Redesigning a minibinder for a BMC domain-containing protein from Chlorobiales

Target sequence: MSALGIVETKGFVGALEAANAMLKAGNVELVSKEAIGGGYVAVVVKGEQPAVKHAVEAGAIAAQRAGELISAHMLENPHEHLYRLLSKV

Starting binder: SNSTTVSFFDGGGDAGALTPMRVIISKLGATGYLDDEIKKVRRKYFKEAREEFKKIEKEVKDKEKRREKKKEVAKRIIKEFIEAVEKVLAQ

Predicted complex (target, then binder):
């Protein structure tokens, strides 16, 4: 079961902390780390549901410790088209 | 349906509740897929979210209950938004 994880932060420092924690906490692949408007940054990862869940949890904690956490989400079982869209550069 | 399920871990207000929708729209714009059909989906679901959140603000006084209701509403709207986007992309 594939999943996508998203951690949104107020700035790039929180995003770097989140991405680093996500990659350490689970067998996940970094999809993107990009500004998405309004000064906010999103870190997107992909992998199997258990790994993505652990990664998102760890990423949220890291972003919160940096004082920059906006939100954390997991998209479970995304349709192929959405998965491909979010996996593209 | 058996489509995408959304989970929440924390939210930074109304914008944070809708992060997946904002990320998807940003990516569609960056990859050249933000056509008229996707723009209609964006308008519909962001309008619905704003209206539902405004209703919750008006009707629910307790801050923690407002936050929980917004999370539940956001989960439903994000799921429906994703289903609508996936349908357009499948064409």
């Amino acid at each position: 079961m594939s999943a996508l994880g998203i951690v949104e932060t107020k700035g790039f420092v929180g995003a770097l902390e989140a991405a680093n924690a996500m990659l350490k906490a689970g067998n996940v692949e970094l999809v993107s780390k990009e500004a998405i408007g309004g000064g906010y940054v999103a870190v997107v990862v992909k992998g199997e549901q258990p790994a993505v869940k652990h990664a998102v949890e760890a990423g949220a904690i890291a972003a919160q410790r940096a004082g920059e956490l906006i939100s954390a989400h997991m998209l479970e079982n995304p349709h192929e088209h959405l998965y491909r869209l979010l996996s593209k550069v | 349906s058996n489509s995408t399920t959304v989970s929440f871990f924390d939210g930074g207000g109304d914008a944070g509740a809708l992060t997946p929708m904002r990320v998807i729209i940003s990516k569609l714009g960056a990859t050249g897929y933000l056509d008229d059909e996707i723009k209609k989906v964006r308008r519909k679901y962001f309008k619905e979210a704003r209206e539902e959140f405004k209703k919750i603000e008006k009707e629910v006084k307790d801050k923690e209950k407002r936050r929980e209701k917004k999370k539940e509403v956001a989960k439903r709207i994000i799921k429906e938004f994703i289903e609508a986007v996936e349908k357009v992309l499948a064409q």

All structures and binding effects here are inferred by computation, not measured.

1. What does Thr5→Lys + Ser7→Thr + Ala30→Glu + Glu37→Leu do? On the binder's strand, Thr5 and Ser7 form backbone hydrogen bonds with target Glu76 and Met74; helical Ala30 and Glu37 make no lasting contact. Result: a predicted gain. Lys5 adds a salt bridge to Glu76 and Thr7 leans on Met74, perhaps outweighing Glu30's repulsion from target Glu34. All four changes enter the current lead, which only a gain replaces.

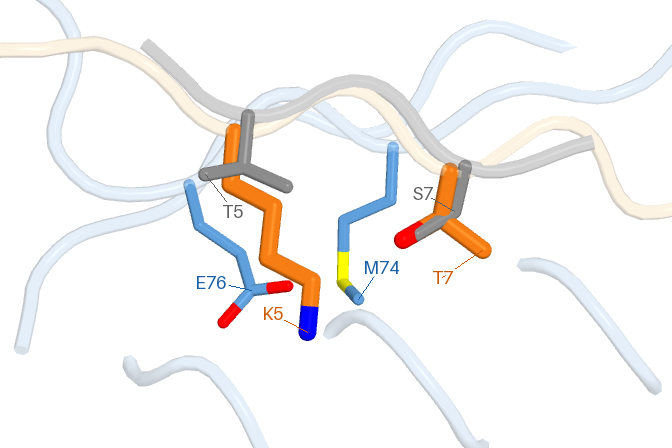
Ser7→Thr and Thr5→Lys beside target Met74 and Glu76, with old side chains gray, new ones orange and target residues blue. The close-ups each come from a single predicted structure, whose polar contacts are dashed; the text goes by what most predictions agree on, which may be fewer bonds.

2. How does Phe9→Ile + Asp10→Arg + Ala15→Arg fare? Strand residue Phe9 covers a target patch including Val56, Glu57 and His73, Asp10 touches target Leu69, and Ala15, in the first helix, has no partner. Result: the predicted effect is positive, making this the current lead. Ile9 covers less, Arg10 reaches target Ala60 and hydrogen-bonds to Gln64, and Arg15 forms a salt bridge with target Glu8 while lying against Tyr40 and Ile70. The long arginines plausibly help by combining polar and nonpolar contact.

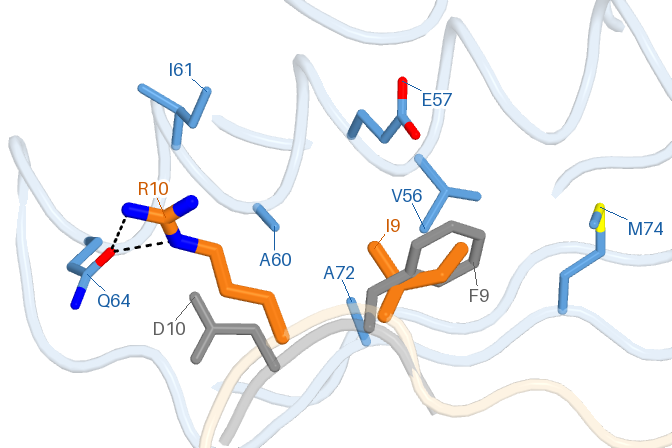
Phe9→Ile and Asp10→Arg near target Val56, Glu57, Ala60 and Gln64.

3. What about Arg15→Phe + Glu30→Asp + Glu83→Asp? Arg15 pairs with target Glu8, Glu30 sits near target Glu34, and Glu83, in the third helix, touches target His79. Result: essentially no predicted change, so the current lead stays. Phe15 keeps Tyr40 and Ile70, binder Arg22 takes over the Glu8 salt bridge, and Asp83 hydrogen-bonds to His79. Bulk may matter more than charge at 15.

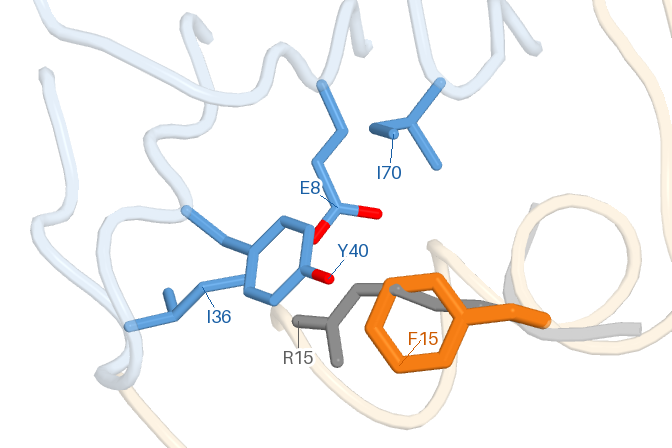
Arg15→Phe among target Glu8, Tyr40 and Ile70.

4. Does Arg10→Phe + Arg15→Ala + Ile24→Leu help? The arginines reach target Gln64 and Glu8, while Ile24, in the first helix, meets target Leu82 and Leu86. Result: a large predicted loss. Phe10 trades Ala60 and Gln64 for target Ile70 and Ser71, Ala15 loses contact, and Leu24 keeps only Leu82. Binder Arg22 again pairs with Glu8, but apparently cannot compensate.

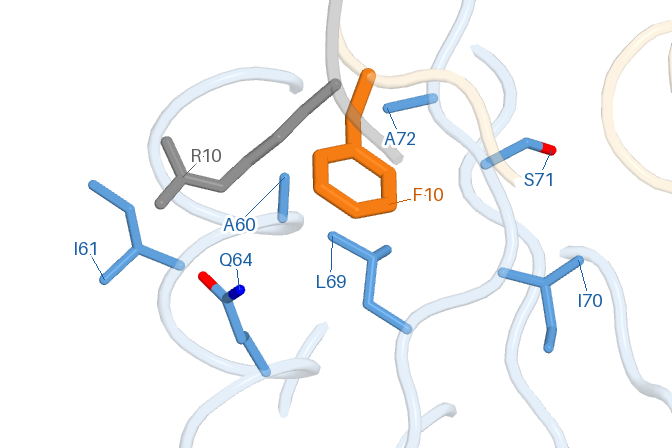
Arg10→Phe near target Gln64, Leu69, Ile70 and Ser71.

5. How does Arg15→Glu + Ala17→Ile + Lys27→Ile + Leu89→Phe compare? Arg15 and Lys27, in the first helix, form salt bridges with target Glu8 and Glu34; Ala17 grazes target His73 and Leu89 touches target His81. Result: it underperforms in silico. Glu15 only brushes target Tyr40, Ile27 touches Glu34 without neutralizing it, and Phe89 shifts to target Leu85. Removing positive charge near the target's glutamates probably contributes.

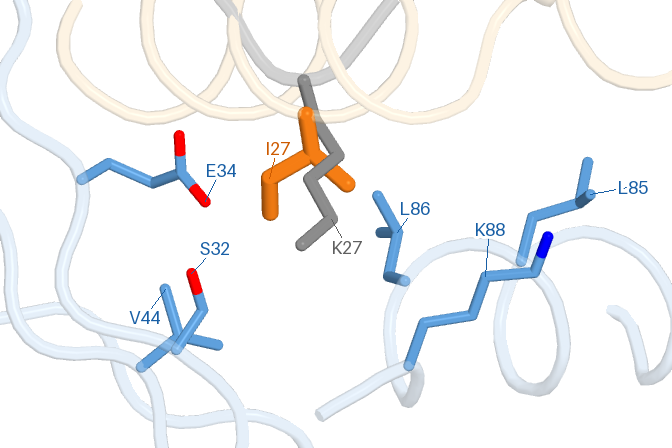
Lys27→Ile near target Glu34, Leu85 and Leu86.

6. What comes of Thr4→Ser + Arg10→Phe + Arg15→Ala + Glu30→Pro? Loop residue Thr4 hydrogen-bonds to the target backbone at Asn77 and His79, the arginines hold target Gln64 and Glu8, and Glu30 neighbors target Glu34. Result: the predicted effect is strongly negative. Ser4 loses its hydrogen bonds and both arginines' polar contacts vanish. Pro30 removes a repulsion but may strain the helix.

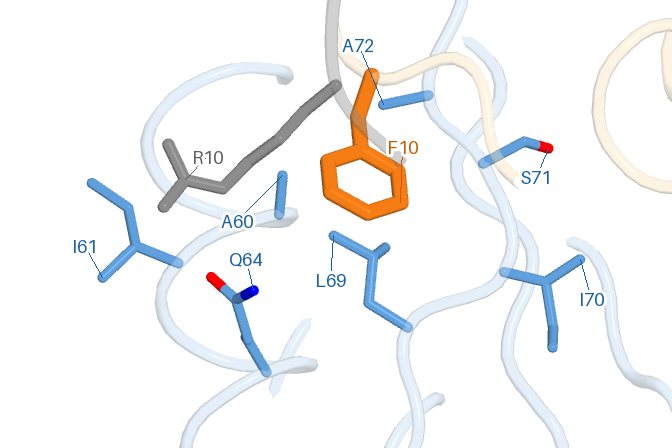
Arg10→Phe beside target Ala60, Gln64 and Leu69.

7. Is Thr4→Ser + Ile9→Trp + Leu28→Ile an improvement? Thr4 grips the target's Asn77–His79 loop, Ile9 touches target Val56, Glu57 and Ala72, and helical Leu28 meets target Leu85. Result: it is predicted to bind much more weakly. Ile28 keeps Leu85, but Ser4 loosens its hold and Trp9 shifts toward target Lys53 and His73. The large ring may fit poorly, though Ser4 could share the blame.

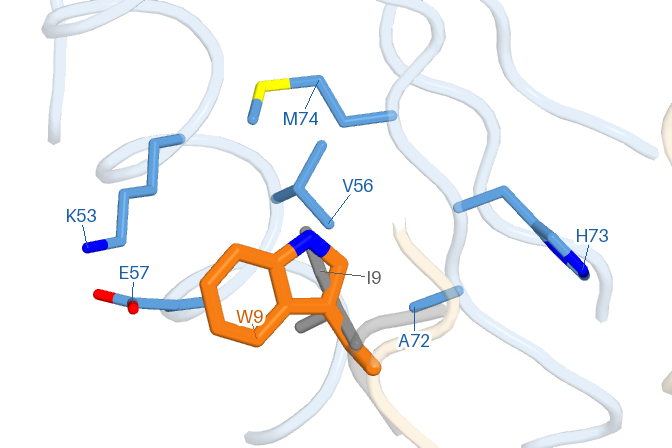
Ile9→Trp among target Lys53, Val56 and His73.

8. What happens with Phe8→Glu + Lys27→Ser + Glu86→Thr? Strand residue Phe8 rests against target His73, Lys27 pairs with target Glu34, and Glu86, in the third helix, hydrogen-bonds to target His81. Result: a large predicted loss. The binder cannot be placed reliably, so new contacts are unknown. Altering several anchors together may be too much.

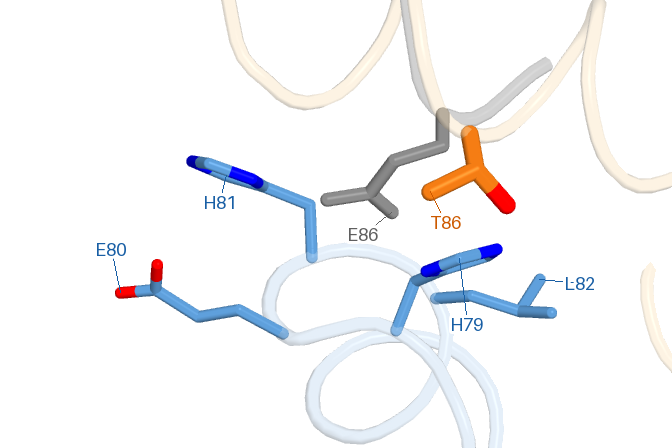
Glu86→Thr near target His79, His81 and Leu82, with the variant overlaid on the earlier pose.

9. Where does Thr7→Ser + Ile9→Phe + Arg15→Ala + Ile24→Leu lead? Thr7 pairs with the backbone of target Met74, Ile9 touches target Val56, Arg15 holds target Glu8, and Ile24 meets target Leu82 and Leu86. Result: it underperforms badly in silico. Ser7 and Leu24 keep those contacts and Phe9 spreads wider, leaving the disengaged Ala15 as a likely cause.

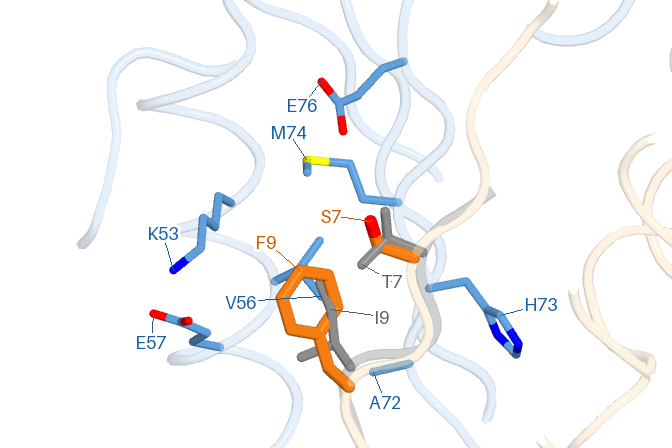
Ile9→Phe and Thr7→Ser near target Val56, His73 and Met74.

10. What does Ile9→Tyr + Arg15→Ala + Glu30→Pro do? Ile9 sits against target Val56, Arg15 against target Tyr40 and Ile70, and Glu30 near target Glu34. Result: the changes are predicted to destabilize the complex greatly. Tyr9 adds target Lys53, His73 and Met74, while Ala15 and Pro30 have no partners. Broader aromatic contact at 9 seemingly cannot offset losing the side chain at 15.

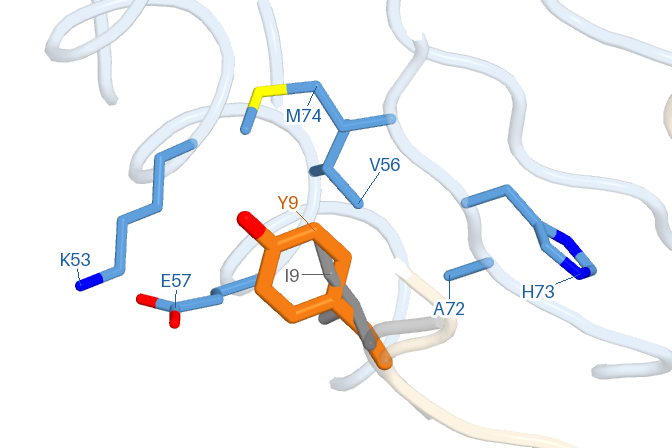
Ile9→Tyr among target Lys53, Val56, His73 and Met74.

11. How about Asn2→Pro + Arg10→Pro + Thr31→Ala + Glu83→Ala? Loop residue Asn2 and helical Glu83 contact target His79, Arg10 makes a backbone hydrogen bond with target Ala72, and Thr31 touches target Leu85. Result: a predicted loss. All these contacts fade. Proline has no backbone NH to donate, which probably disrupts strand pairing at 10.

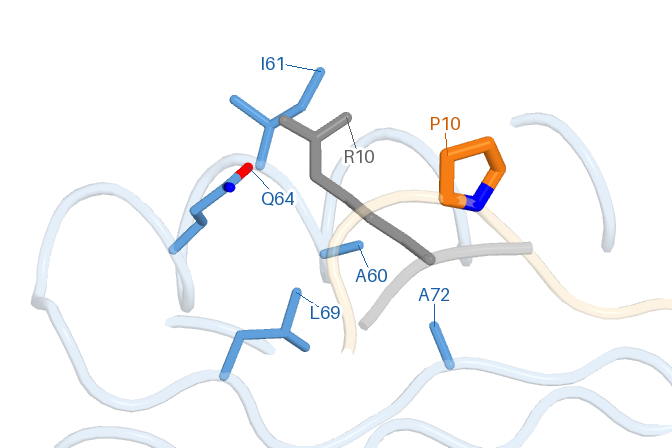
Arg10→Pro near target Ala60, Leu69 and Ala72.

12. Does Asn2→Val + Ser26→Ala + Lys27→Glu + Glu83→Tyr pay off? Asn2 and Glu83 contact target His79, helical Ser26 touches target Ile36, and Lys27 pairs with target Glu34. Result: it is predicted to bind more weakly. Ala26 keeps Ile36, but Val2 and Tyr83 leave His79. Glu27 finds a salt bridge with target Lys88, yet its charge likely clashes with Glu34.

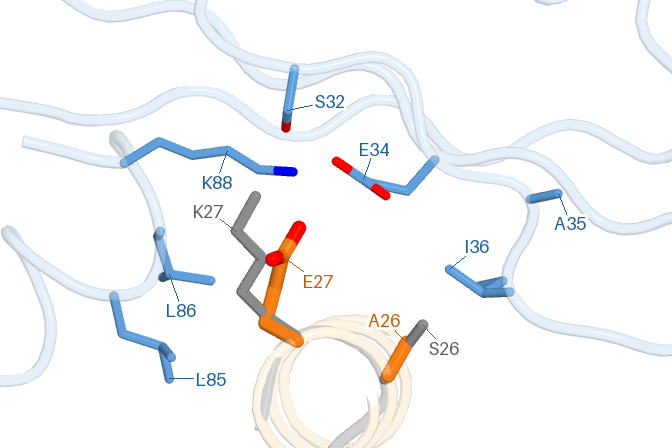
Lys27→Glu and Ser26→Ala near target Glu34, Ile36 and Lys88.

13. What follows from Ser3→Gln + Thr7→Tyr + Ile82→Tyr + Glu86→Ser? Ser3 skims the target's loop, Thr7 pairs with target Met74, Ile82 in the third helix meets target Leu75 and Leu82, and Glu86 holds target His81. Result: the predicted effect is negative. Tyr7 adds a hydrogen bond to target Glu76 and Tyr82 keeps both leucines. Ser86 and binder Leu89 both lose His81, a plausible cost.

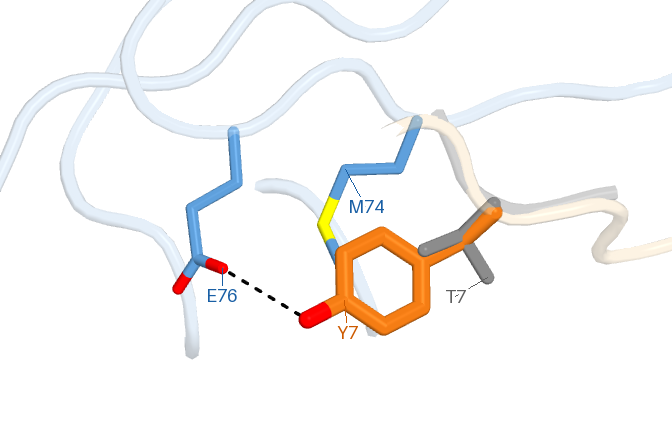
Thr7→Tyr beside target Met74 and Glu76.

14. How does Gly11→Asn + Arg15→Gln + Ile24→Asp fare? Loop residue Gly11 grazes target Ile70, Arg15 pairs with target Glu8, and Ile24 lies against target Leu82 and Leu86. Result: a large predicted loss. No trustworthy binding arrangement emerges. Burying Asp24's charge against leucines is one likely problem.

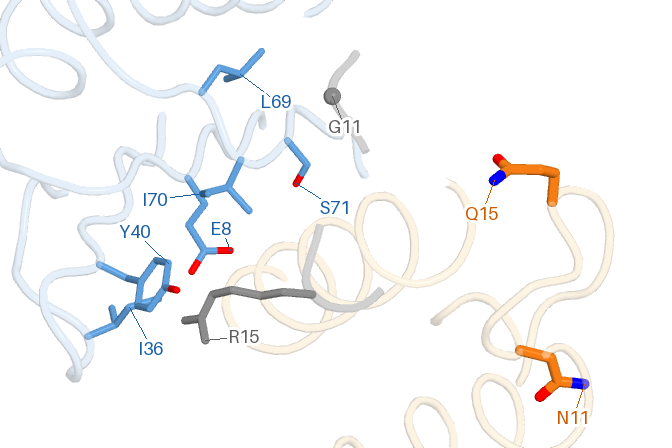
Arg15→Gln and Gly11→Asn near target Glu8, Tyr40 and Ile70, with the variant overlaid on the earlier pose.

15. What is the effect of Thr7→Val + Gly16→Ile + Ala90→Thr? Thr7 pairs with target Met74, the backbone of helical Gly16 hydrogen-bonds to target Ser71, and Ala90 brushes target His81. Result: it underperforms sharply in silico. Each new side chain adds contact, but binder Gly12 loses its backbone hydrogen bond to target Ile70. Ile16, now against Ile70 and Ser71, may crowd this spot.

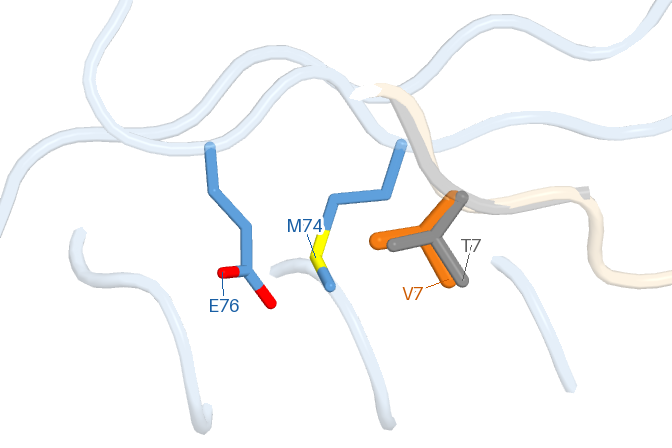
Thr7→Val beside target Met74 and Glu76.

16. What does Ser3→Pro + Arg10→Ala + Gly11→Ala + Glu83→Ala bring? Ser3 and Gly11 touch the target lightly, Arg10 reaches target Ala60, Gln64 and Leu69, and Glu83 meets target His79. Result: the set is predicted to destabilize the complex. Ala10 keeps only its backbone bond to target Ala72, and Ala83 loses contact. Backbone pairing alone seems not to replace the arginine's reach.

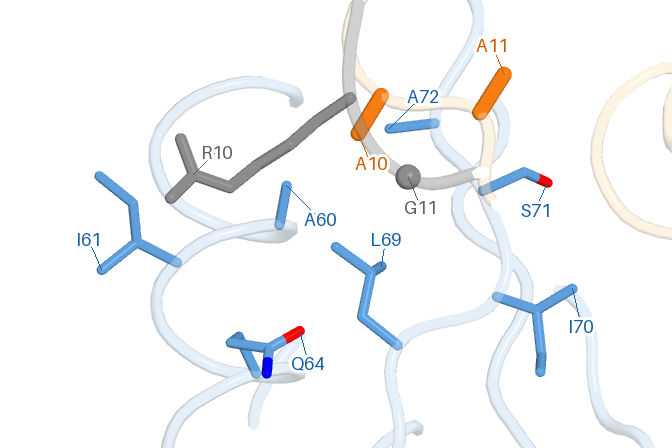
Arg10→Ala and Gly11→Ala near target Gln64, Leu69 and Ala72.

17. How does Gly16→Tyr + Ile24→Leu + Ser26→Tyr compare? Along the first helix, these residues meet target Ser71, Leu82 and Ile36, respectively. Result: it is predicted to bind far more weakly. Those contacts survive, while Tyr16 adds target Ile70 and Tyr26 adds target Glu34 and Ala35. However, binder Pro20 loses target Ile6 and binder Ile82 loses target Leu82, suggesting that the bulk displaces the helices.

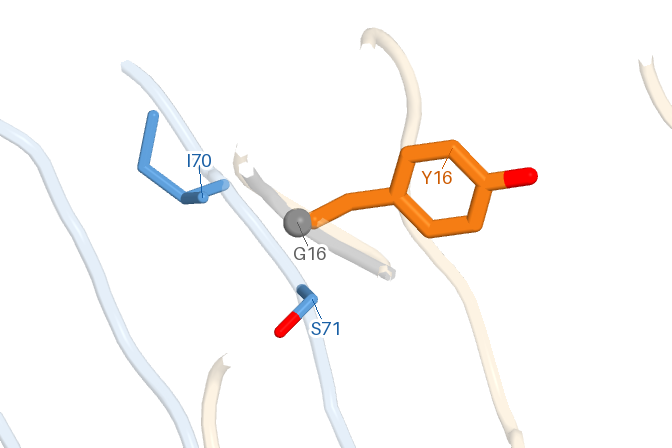
Gly16→Tyr beside target Ile70 and Ser71.

The best design comes from trial 2 and carries the changes of trials 1 and 2. It far outperforms the start in silico, with a confidently predicted interface.

Final binder: SNSTKVTFIRGGGDRGALTPMRVIISKLGETGYLDDLIKKVRRKYFKEAREEFKKIEKEVKDKEKRREKKKEVAKRIIKEFIEAVEKVLAQ

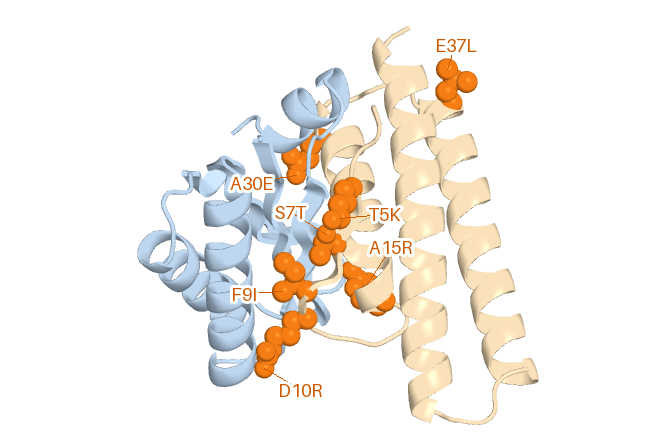
The final complex, with the target pale blue, the binder pale orange and side chains that differ from the start as orange spheres.

What does this target want? Changes always came in groups, so single-position preferences are inferences. The predictions favor a binder strand and adjoining loop, residues 5 to 12, paired with the target backbone from Ile70 to Glu76, with compact Ile9 and far-reaching Arg10. Binder position 15 favors a large side chain, arginine or phenylalanine, against target Tyr40 and Ile70, while 16 appears best left as glycine.

The predictions also favor nonpolar binder residues at 20, 24, 28 and 82 against the target's leucines, Lys27 opposite target Glu34, and Thr4 and Glu86 hydrogen-bonding around target His79 and His81. They argue against aromatics at binder position 9, proline at 10, alanine at 15, bulk at 16, and negative charge at 24 or 27.